# Tuning a minibinder against a protein-disulfide reductase

The target is a protein-disulfide reductase from Cucujiformia.

Target sequence: MDMLHGRKVISKDGSLHPIKNVLRNKRILIYFFSASYINRPELFQKLRTLYQENLKRGSGMEILYVSSDTDEKNFKYDFNIRQGPWLAVPFRDSLADELRFKYDISSLPTLIVVNKEGDIITRSGRQELEKLGINVIVTWTEYIQQ

Starting minibinder sequence: MEKEEILEILLDILVVLKKEMMALEAERYDLEQSKGDNSEEIKKVSEEWKKVVKILEEVEKEYMKVKN

In silico complex, binder last:
């Protein structure tokens, strides 16, 4: 089931994009589940560096921030100040709750790495990124090549 | 000064600090990619990054106090 059908995501400039257009050339999607009260600067730095490596390599990776904030100012603060240059589920869009339910999210921060079909490559993306750094993108992309 | 005006000033400061933090991250990435594995230059950039992050955290604490 493509739960992303007809859904839109927001970029840093505030514009909305159909998620189908964003994911057209992507092989990996990282759902980044977090909230404004989570401050993990080393994790955020590693994720921004991974995103830069993906752009350089053309690895077909995208990051989608899924906020648990219930206050729009907190959402905007977190998206503008802490998040990297990736995309987010819009504030108050029901997709955020749908994703947390689908992937059984019980703690923050959590990185769920999925393929084009939404099948889980790993539930332990945070731990793997912290352990392997930017080399983790090779591991995730090789899994898909099988 | 009004609460909202103070919050706007703090957010402006946070945006500047984030830009500096990200510029240091990009500089470190470029140094690592040049195959000039100069640990002294990378160490210096990493130390400056930590300083900026610490200042950003202090300003974030102030922002949260003023907000509530």
């Amino acid at each position: 089931m493509d739960m992303l059908h007809g859904r839109k995501v927001i970029s840093k400039d505030g514009s909305l994009h159909p998620i189908k257009n964003v994911l057209r050339n992507k092989r990996i999607l990282i759902y980044f589940f977090s909230a404004s009260y989570i401050n993990r600067p080393e994790l955020f730095q590693k994720l921004r560096t991974l995103y830069q490596e993906n752009l350089k390599r053309g690895s077909g990776m995208e990051i989608l921030y899924v906020s648990s904030d219930t206050d729009e100012k907190n959402f905007k603060y977190d998206f503008n100040i802490r998040q990297g240059p990736w995309l987010a589920v819009p504030f108050r869009d029901s997709l955020a709750d749908e994703l947390r339910f689908k992937y059984d999210i019980s703690s923050l921060p959590t990185l769920i790495v999925v393929n084009k079909e939404g099948d889980i490559i790993t539930r332990s993306g945070r731990q793997e990124l912290e352990k392997l750094g930017i080399n983790v993108i090779v591991t995730w992309t090789e899994y898909i090549q099988q | 000064m009004e609460k909202e005006e103070i919050l706007e000033i703090l957010l402006d400061i946070l945006v500047v600090l984030k830009k500096e933090m990200m510029a240091l991250e990009a500089e470190r990435y470029d140094l690592e990619q040049s195959k000039g594995d100069n640990s002294e230059e990378i160490k210096k950039v990493s130390e400056e990054w930590k300083k900026v992050v610490k200042i950003l955290e202090e300003v974030e604490k102030e922002y949260m106090k003023v907000k509530n």

Every structure and outcome here is a computational prediction, with nothing measured in the lab.

## 1. M64F

The binder's Met64, on helix 2, rests against the target's Tyr77. With M64F, predicted affinity rises sharply over the starting design.

Phe64 still meets Tyr77, and new contacts appear elsewhere: binder Tyr29 with target Thr49, and binder Lys67 with target Lys73. A rigid aromatic ring probably suits the tyrosine better than flexible methionine does. This mutant becomes the parent sequence.

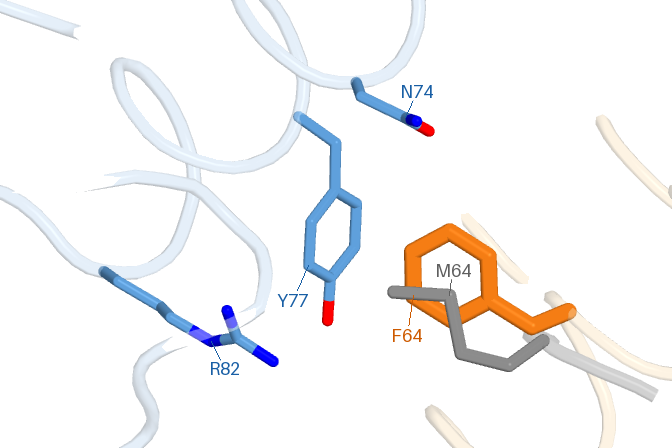
M64F, with the old side chain in gray, the new one in orange, and target residues Asn74, Tyr77 and Arg82 in blue. Throughout, dashed lines are the polar contacts of just the one model drawn; the description keeps to bonds found in a majority of the models.

## 2. E25N

On binder helix 1, Glu25 lies against the target's Gln45 and forms a salt bridge with its Arg48. Relative to the parent sequence, E25N greatly reduces predicted binding.

The model finds no reliable placement for this mutant. Asparagine is both shorter and neutral, so it probably cannot replace the pairing with Arg48.

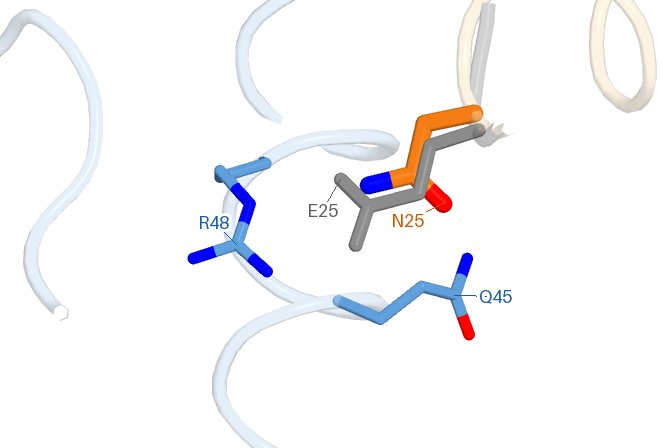
E25N overlaid on the parent's pose, with target Gln45 and Arg48.

## 3. Y63E

The binder's Tyr63, on helix 2, also touches target Tyr77. The model says Y63E severely weakens the interface.

No convincing complex emerges. The likely cost is trading a broad ring for a charged group that prefers water to an aromatic neighbor.

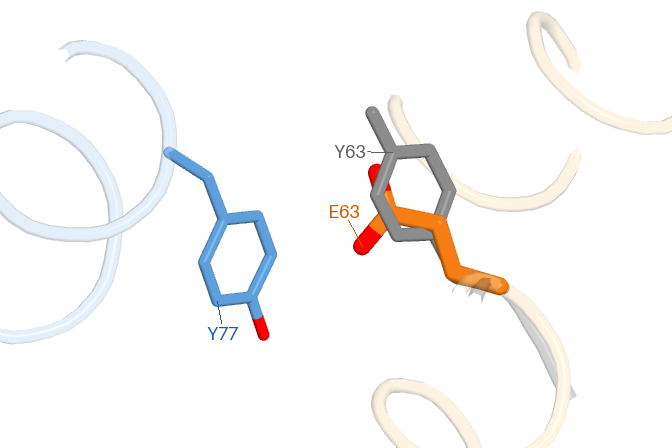
Y63E overlaid on the parent's pose, beside target Tyr77.

## 4. Y29D

Tyr29, on binder helix 1, spreads across the target's Thr49, Gln52, Glu53 and Lys56, and hydrogen-bonds to Glu53. After Y29D, the binder is expected to show a large loss in affinity relative to the parent sequence.

Its bound position becomes uncertain. Aspartate is probably too small to cover this patch, and its negative charge may repel Glu53.

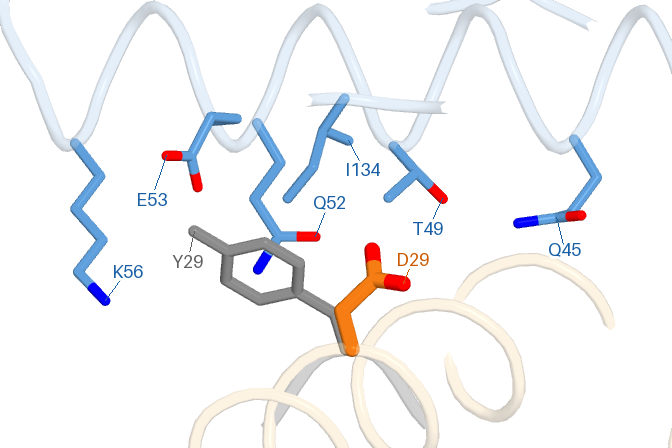
Y29D overlaid on the parent's pose, with target Gln45, Thr49, Gln52, Glu53, Lys56 and Ile134.

## 5. E25D

E25D keeps the charge of the binder's Glu25, partner to target Gln45 and Arg48, while shortening it by one carbon. In this binder, the mutation cuts predicted binding drastically.

The model cannot settle on a complex. Charge alone seems insufficient, perhaps because aspartate cannot reach Arg48 at a good angle.

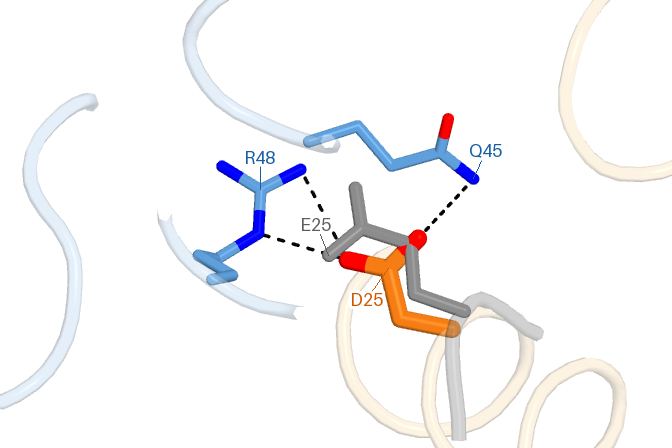
E25D, with target Gln45 and Arg48.

## 6. E57Y

In the parent sequence, Glu57 on helix 2 hydrogen-bonds to Asn39 in a target loop. Following E57Y, computed affinity falls far below the parent's.

There is no dependable structure to inspect, but the bulky ring may break that bond and crowd the loop.

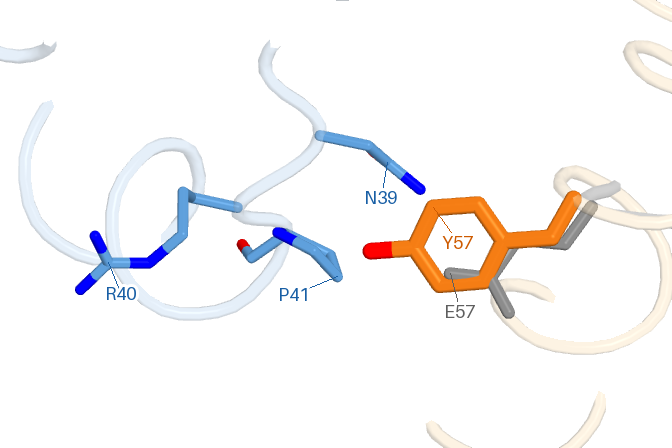
E57Y overlaid on the parent's pose, with target Asn39, Arg40 and Pro41.

## 7. E25Y

E25Y puts an aromatic ring where the binder's Glu25 meets target Gln45 and Arg48. Its predicted effect is to leave binding much weaker than in the parent sequence.

The mutant has no well-defined docking position. Tyrosine can form hydrogen bonds and stack against arginine, but apparently neither ability makes up for the salt bridge.

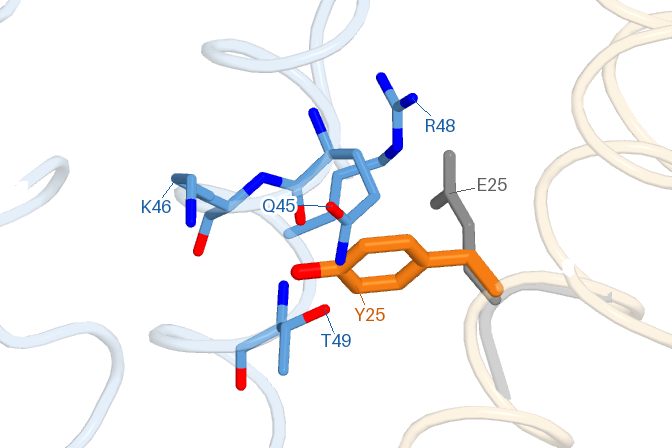
E25Y overlaid on the parent's pose, with target Gln45, Lys46, Arg48 and Thr49.

## 8. Y29L

Y29L places a branched hydrophobic side chain where the binder's Tyr29 touches target Thr49, Gln52, Glu53 and Lys56. According to the model, this weakens the interface.

Leu29 keeps only the Thr49 contact. New hydrogen bonds, from binder Lys18 to the backbone of target Gln83 and from binder Gln33 to target Glu53, do not cover the loss. Leucine is better tolerated than aspartate, but both results suggest that tyrosine's reach and hydroxyl matter.

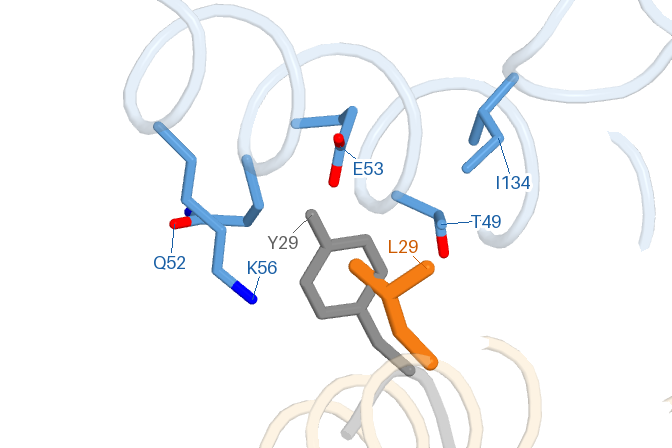
Y29L, with target Thr49, Gln52, Glu53, Lys56 and Ile134.

## 9. L14F

The binder's Leu14 leans on target Tyr77 from helix 1. After L14F, the binder shows a steep predicted loss in affinity against the parent sequence.

No trustworthy bound arrangement is found. Although phenylalanine suits Tyr77 from binder position 64, there may be too little room for it here.

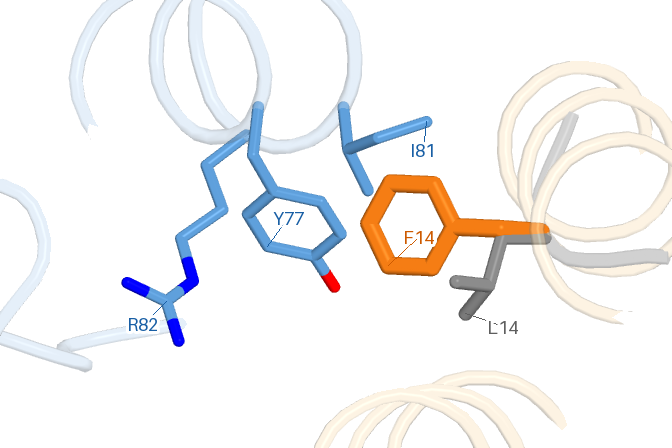
L14F overlaid on the parent's pose, with target Tyr77, Ile81 and Arg82.

## 10. K67R

Near the end of binder helix 2, Lys67 touches the target's Lys73 and hydrogen-bonds to its Asn74. In this binder, K67R boosts predicted binding substantially.

Arg67 keeps the bond to Asn74 and loses the Lys73 contact, so the contacts alone do not explain the gain. Arginine's flat guanidinium group may offer better hydrogen-bond geometry. The parent sequence now carries M64F and K67R.

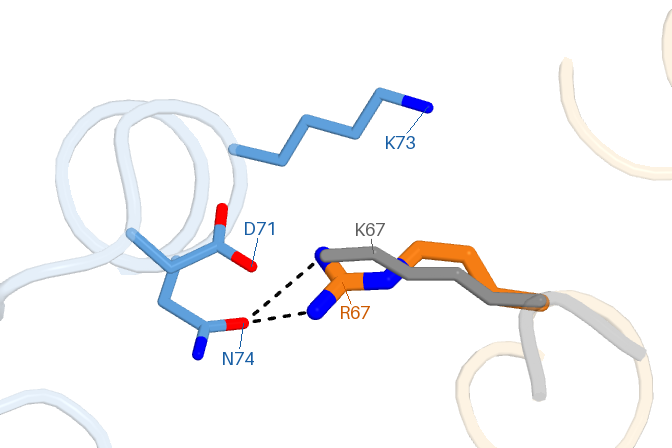
K67R, with target Asp71, Lys73 and Asn74.

## 11. E60D

Glu60, on binder helix 2, sits against target Tyr77, hydrogen-bonds to it, and forms a salt bridge with target Arg82. With E60D, modelled affinity decreases from that of the new parent sequence.

Asp60 retains all these interactions, but the hydrogen bond between binder Glu57 and target Asn39 disappears. The shorter side chain may hold its partners only by shifting the binder a little.

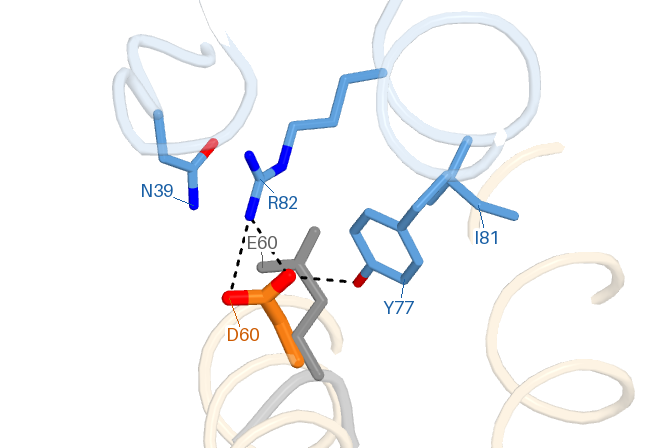
E60D, with target Asn39, Tyr77, Ile81 and Arg82.

## 12. E25F

E25F replaces the binder's Glu25, next to target Gln45 and Arg48, with a nonpolar ring. Compared with the parent sequence, the mutation strongly reduces expected binding.

The model cannot place the binder with any certainty. Like tyrosine, phenylalanine adds bulk and removes the charge that Arg48 seems to need.

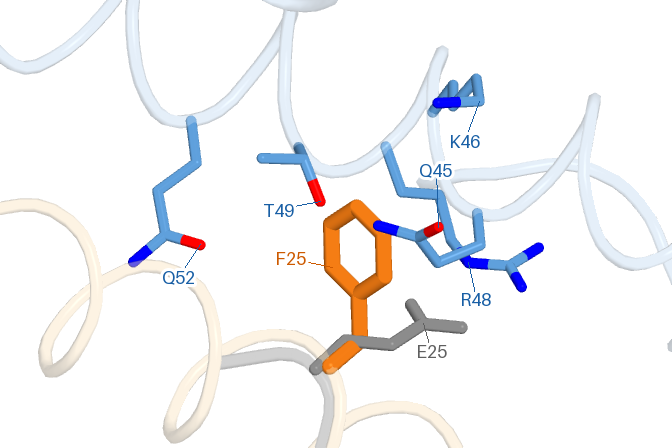
E25F overlaid on the parent's pose, with target Gln45, Lys46, Arg48, Thr49 and Gln52.

## 13. L14Y

L14Y swaps the binder's Leu14, which contacts target Tyr77, for a ring bearing a hydroxyl. The model says the interface becomes much weaker.

The resulting complex is too uncertain to interpret. Together with L14F, this suggests a snug site that fits leucine but not a larger ring.

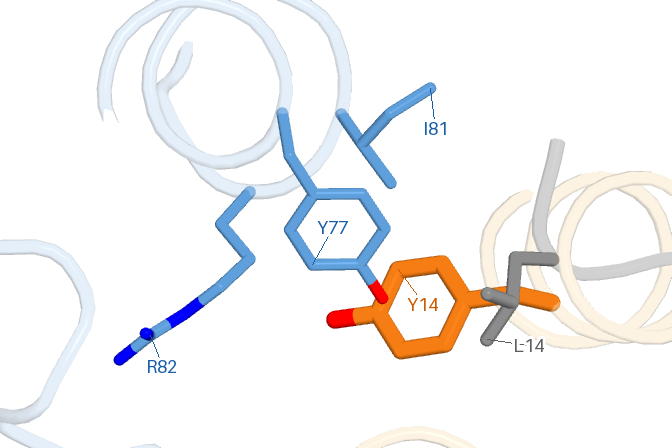
L14Y, with target Tyr77, Ile81 and Arg82.

## 14. E25N with Arg67 present

E25N returns in the parent sequence carrying K67R, where binder Glu25 still engages target Gln45 and Arg48. After the mutation, the binder is predicted to suffer a large loss in affinity.

Again there is no credible binding mode. Whatever the binder gains from Arg67 apparently cannot offset the missing salt bridge.

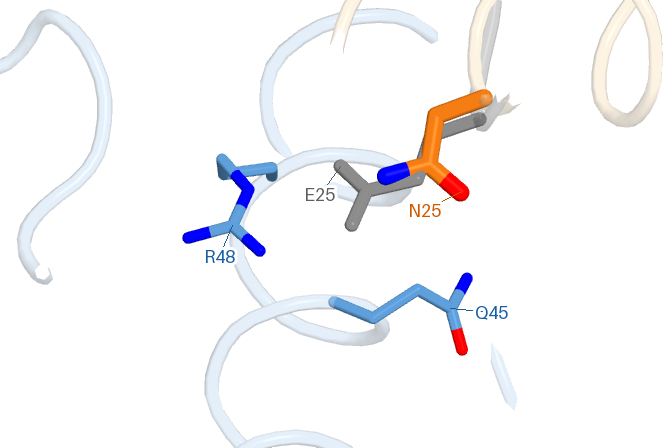
E25N overlaid on the updated parent's pose, with target Gln45 and Arg48.

## 15. E60V

E60V puts a small hydrophobic residue where the binder's Glu60 bonds with target Tyr77 and Arg82. In this binder, it lowers computed binding dramatically.

No clear docked structure results. Valine can form neither the hydrogen bond nor the salt bridge, which may explain why it costs more than aspartate.

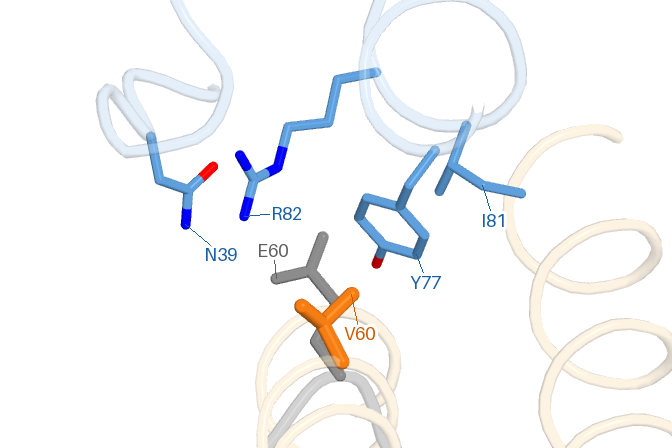
E60V overlaid on the parent's pose, with target Asn39, Tyr77, Ile81 and Arg82.

## 16. E25Q

E25Q preserves the length of the binder's Glu25 but presents a neutral amide to target Gln45 and Arg48. Predicted affinity drops far below that of the parent sequence.

The binder's placement is unresolved. Since glutamine nearly matches glutamate in shape, the result points to charge, just as E25D points to reach.

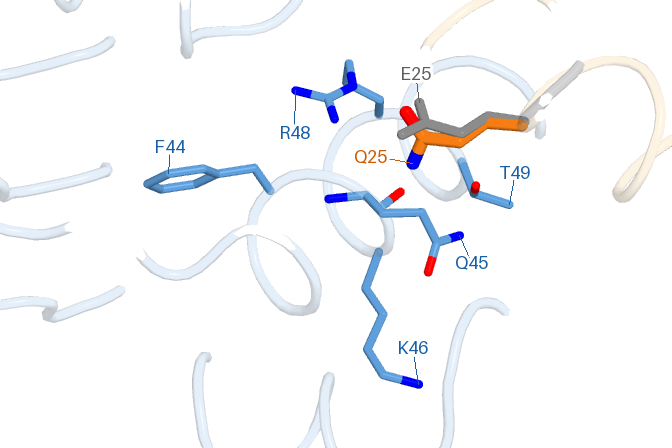
E25Q overlaid on the parent's pose, with target Phe44, Gln45, Lys46, Arg48 and Thr49.

## The best design

The top-ranked design combines M64F and K67R. Its interface is modelled with confidence, and it is predicted to bind far better than the start.

Final sequence: MEKEEILEILLDILVVLKKEMMALEAERYDLEQSKGDNSEEIKKVSEEWKKVVKILEEVEKEYFKVRN

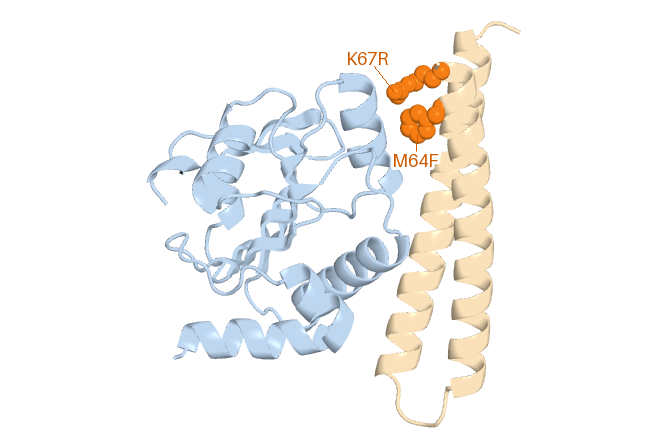
The final complex, with the target in pale blue, the binder in pale orange, and the binder's Phe64 and Arg67 as orange spheres.

## What this target wants

The predictions favor surrounding the target's Tyr77 with the binder's Leu11, Leu14, Tyr63 and Phe64. Aromatic rings suit positions 63 and 64, while leucine does far better than either ring tried at 14. Nearby, arginine outranks lysine at binder position 67, facing target Asn74.

They also favor full-length acids opposite the target's arginines: binder Glu25 for Arg48, and binder Glu60 for Arg82. Tyrosine is preferred at binder position 29, spanning the target helix from Thr49 to Lys56, and glutamate at 57, reaching target Asn39. The binder's Lys18, Met22, Gln33, Trp49 and Val53 also make contact, but like Leu11 they are never varied, so their preferences remain open.

On these predictions, the changes to avoid are shortening or neutralizing the salt-bridging glutamates, removing the rings at binder positions 29 and 63, and adding aromatic bulk at 14, 25 or 57.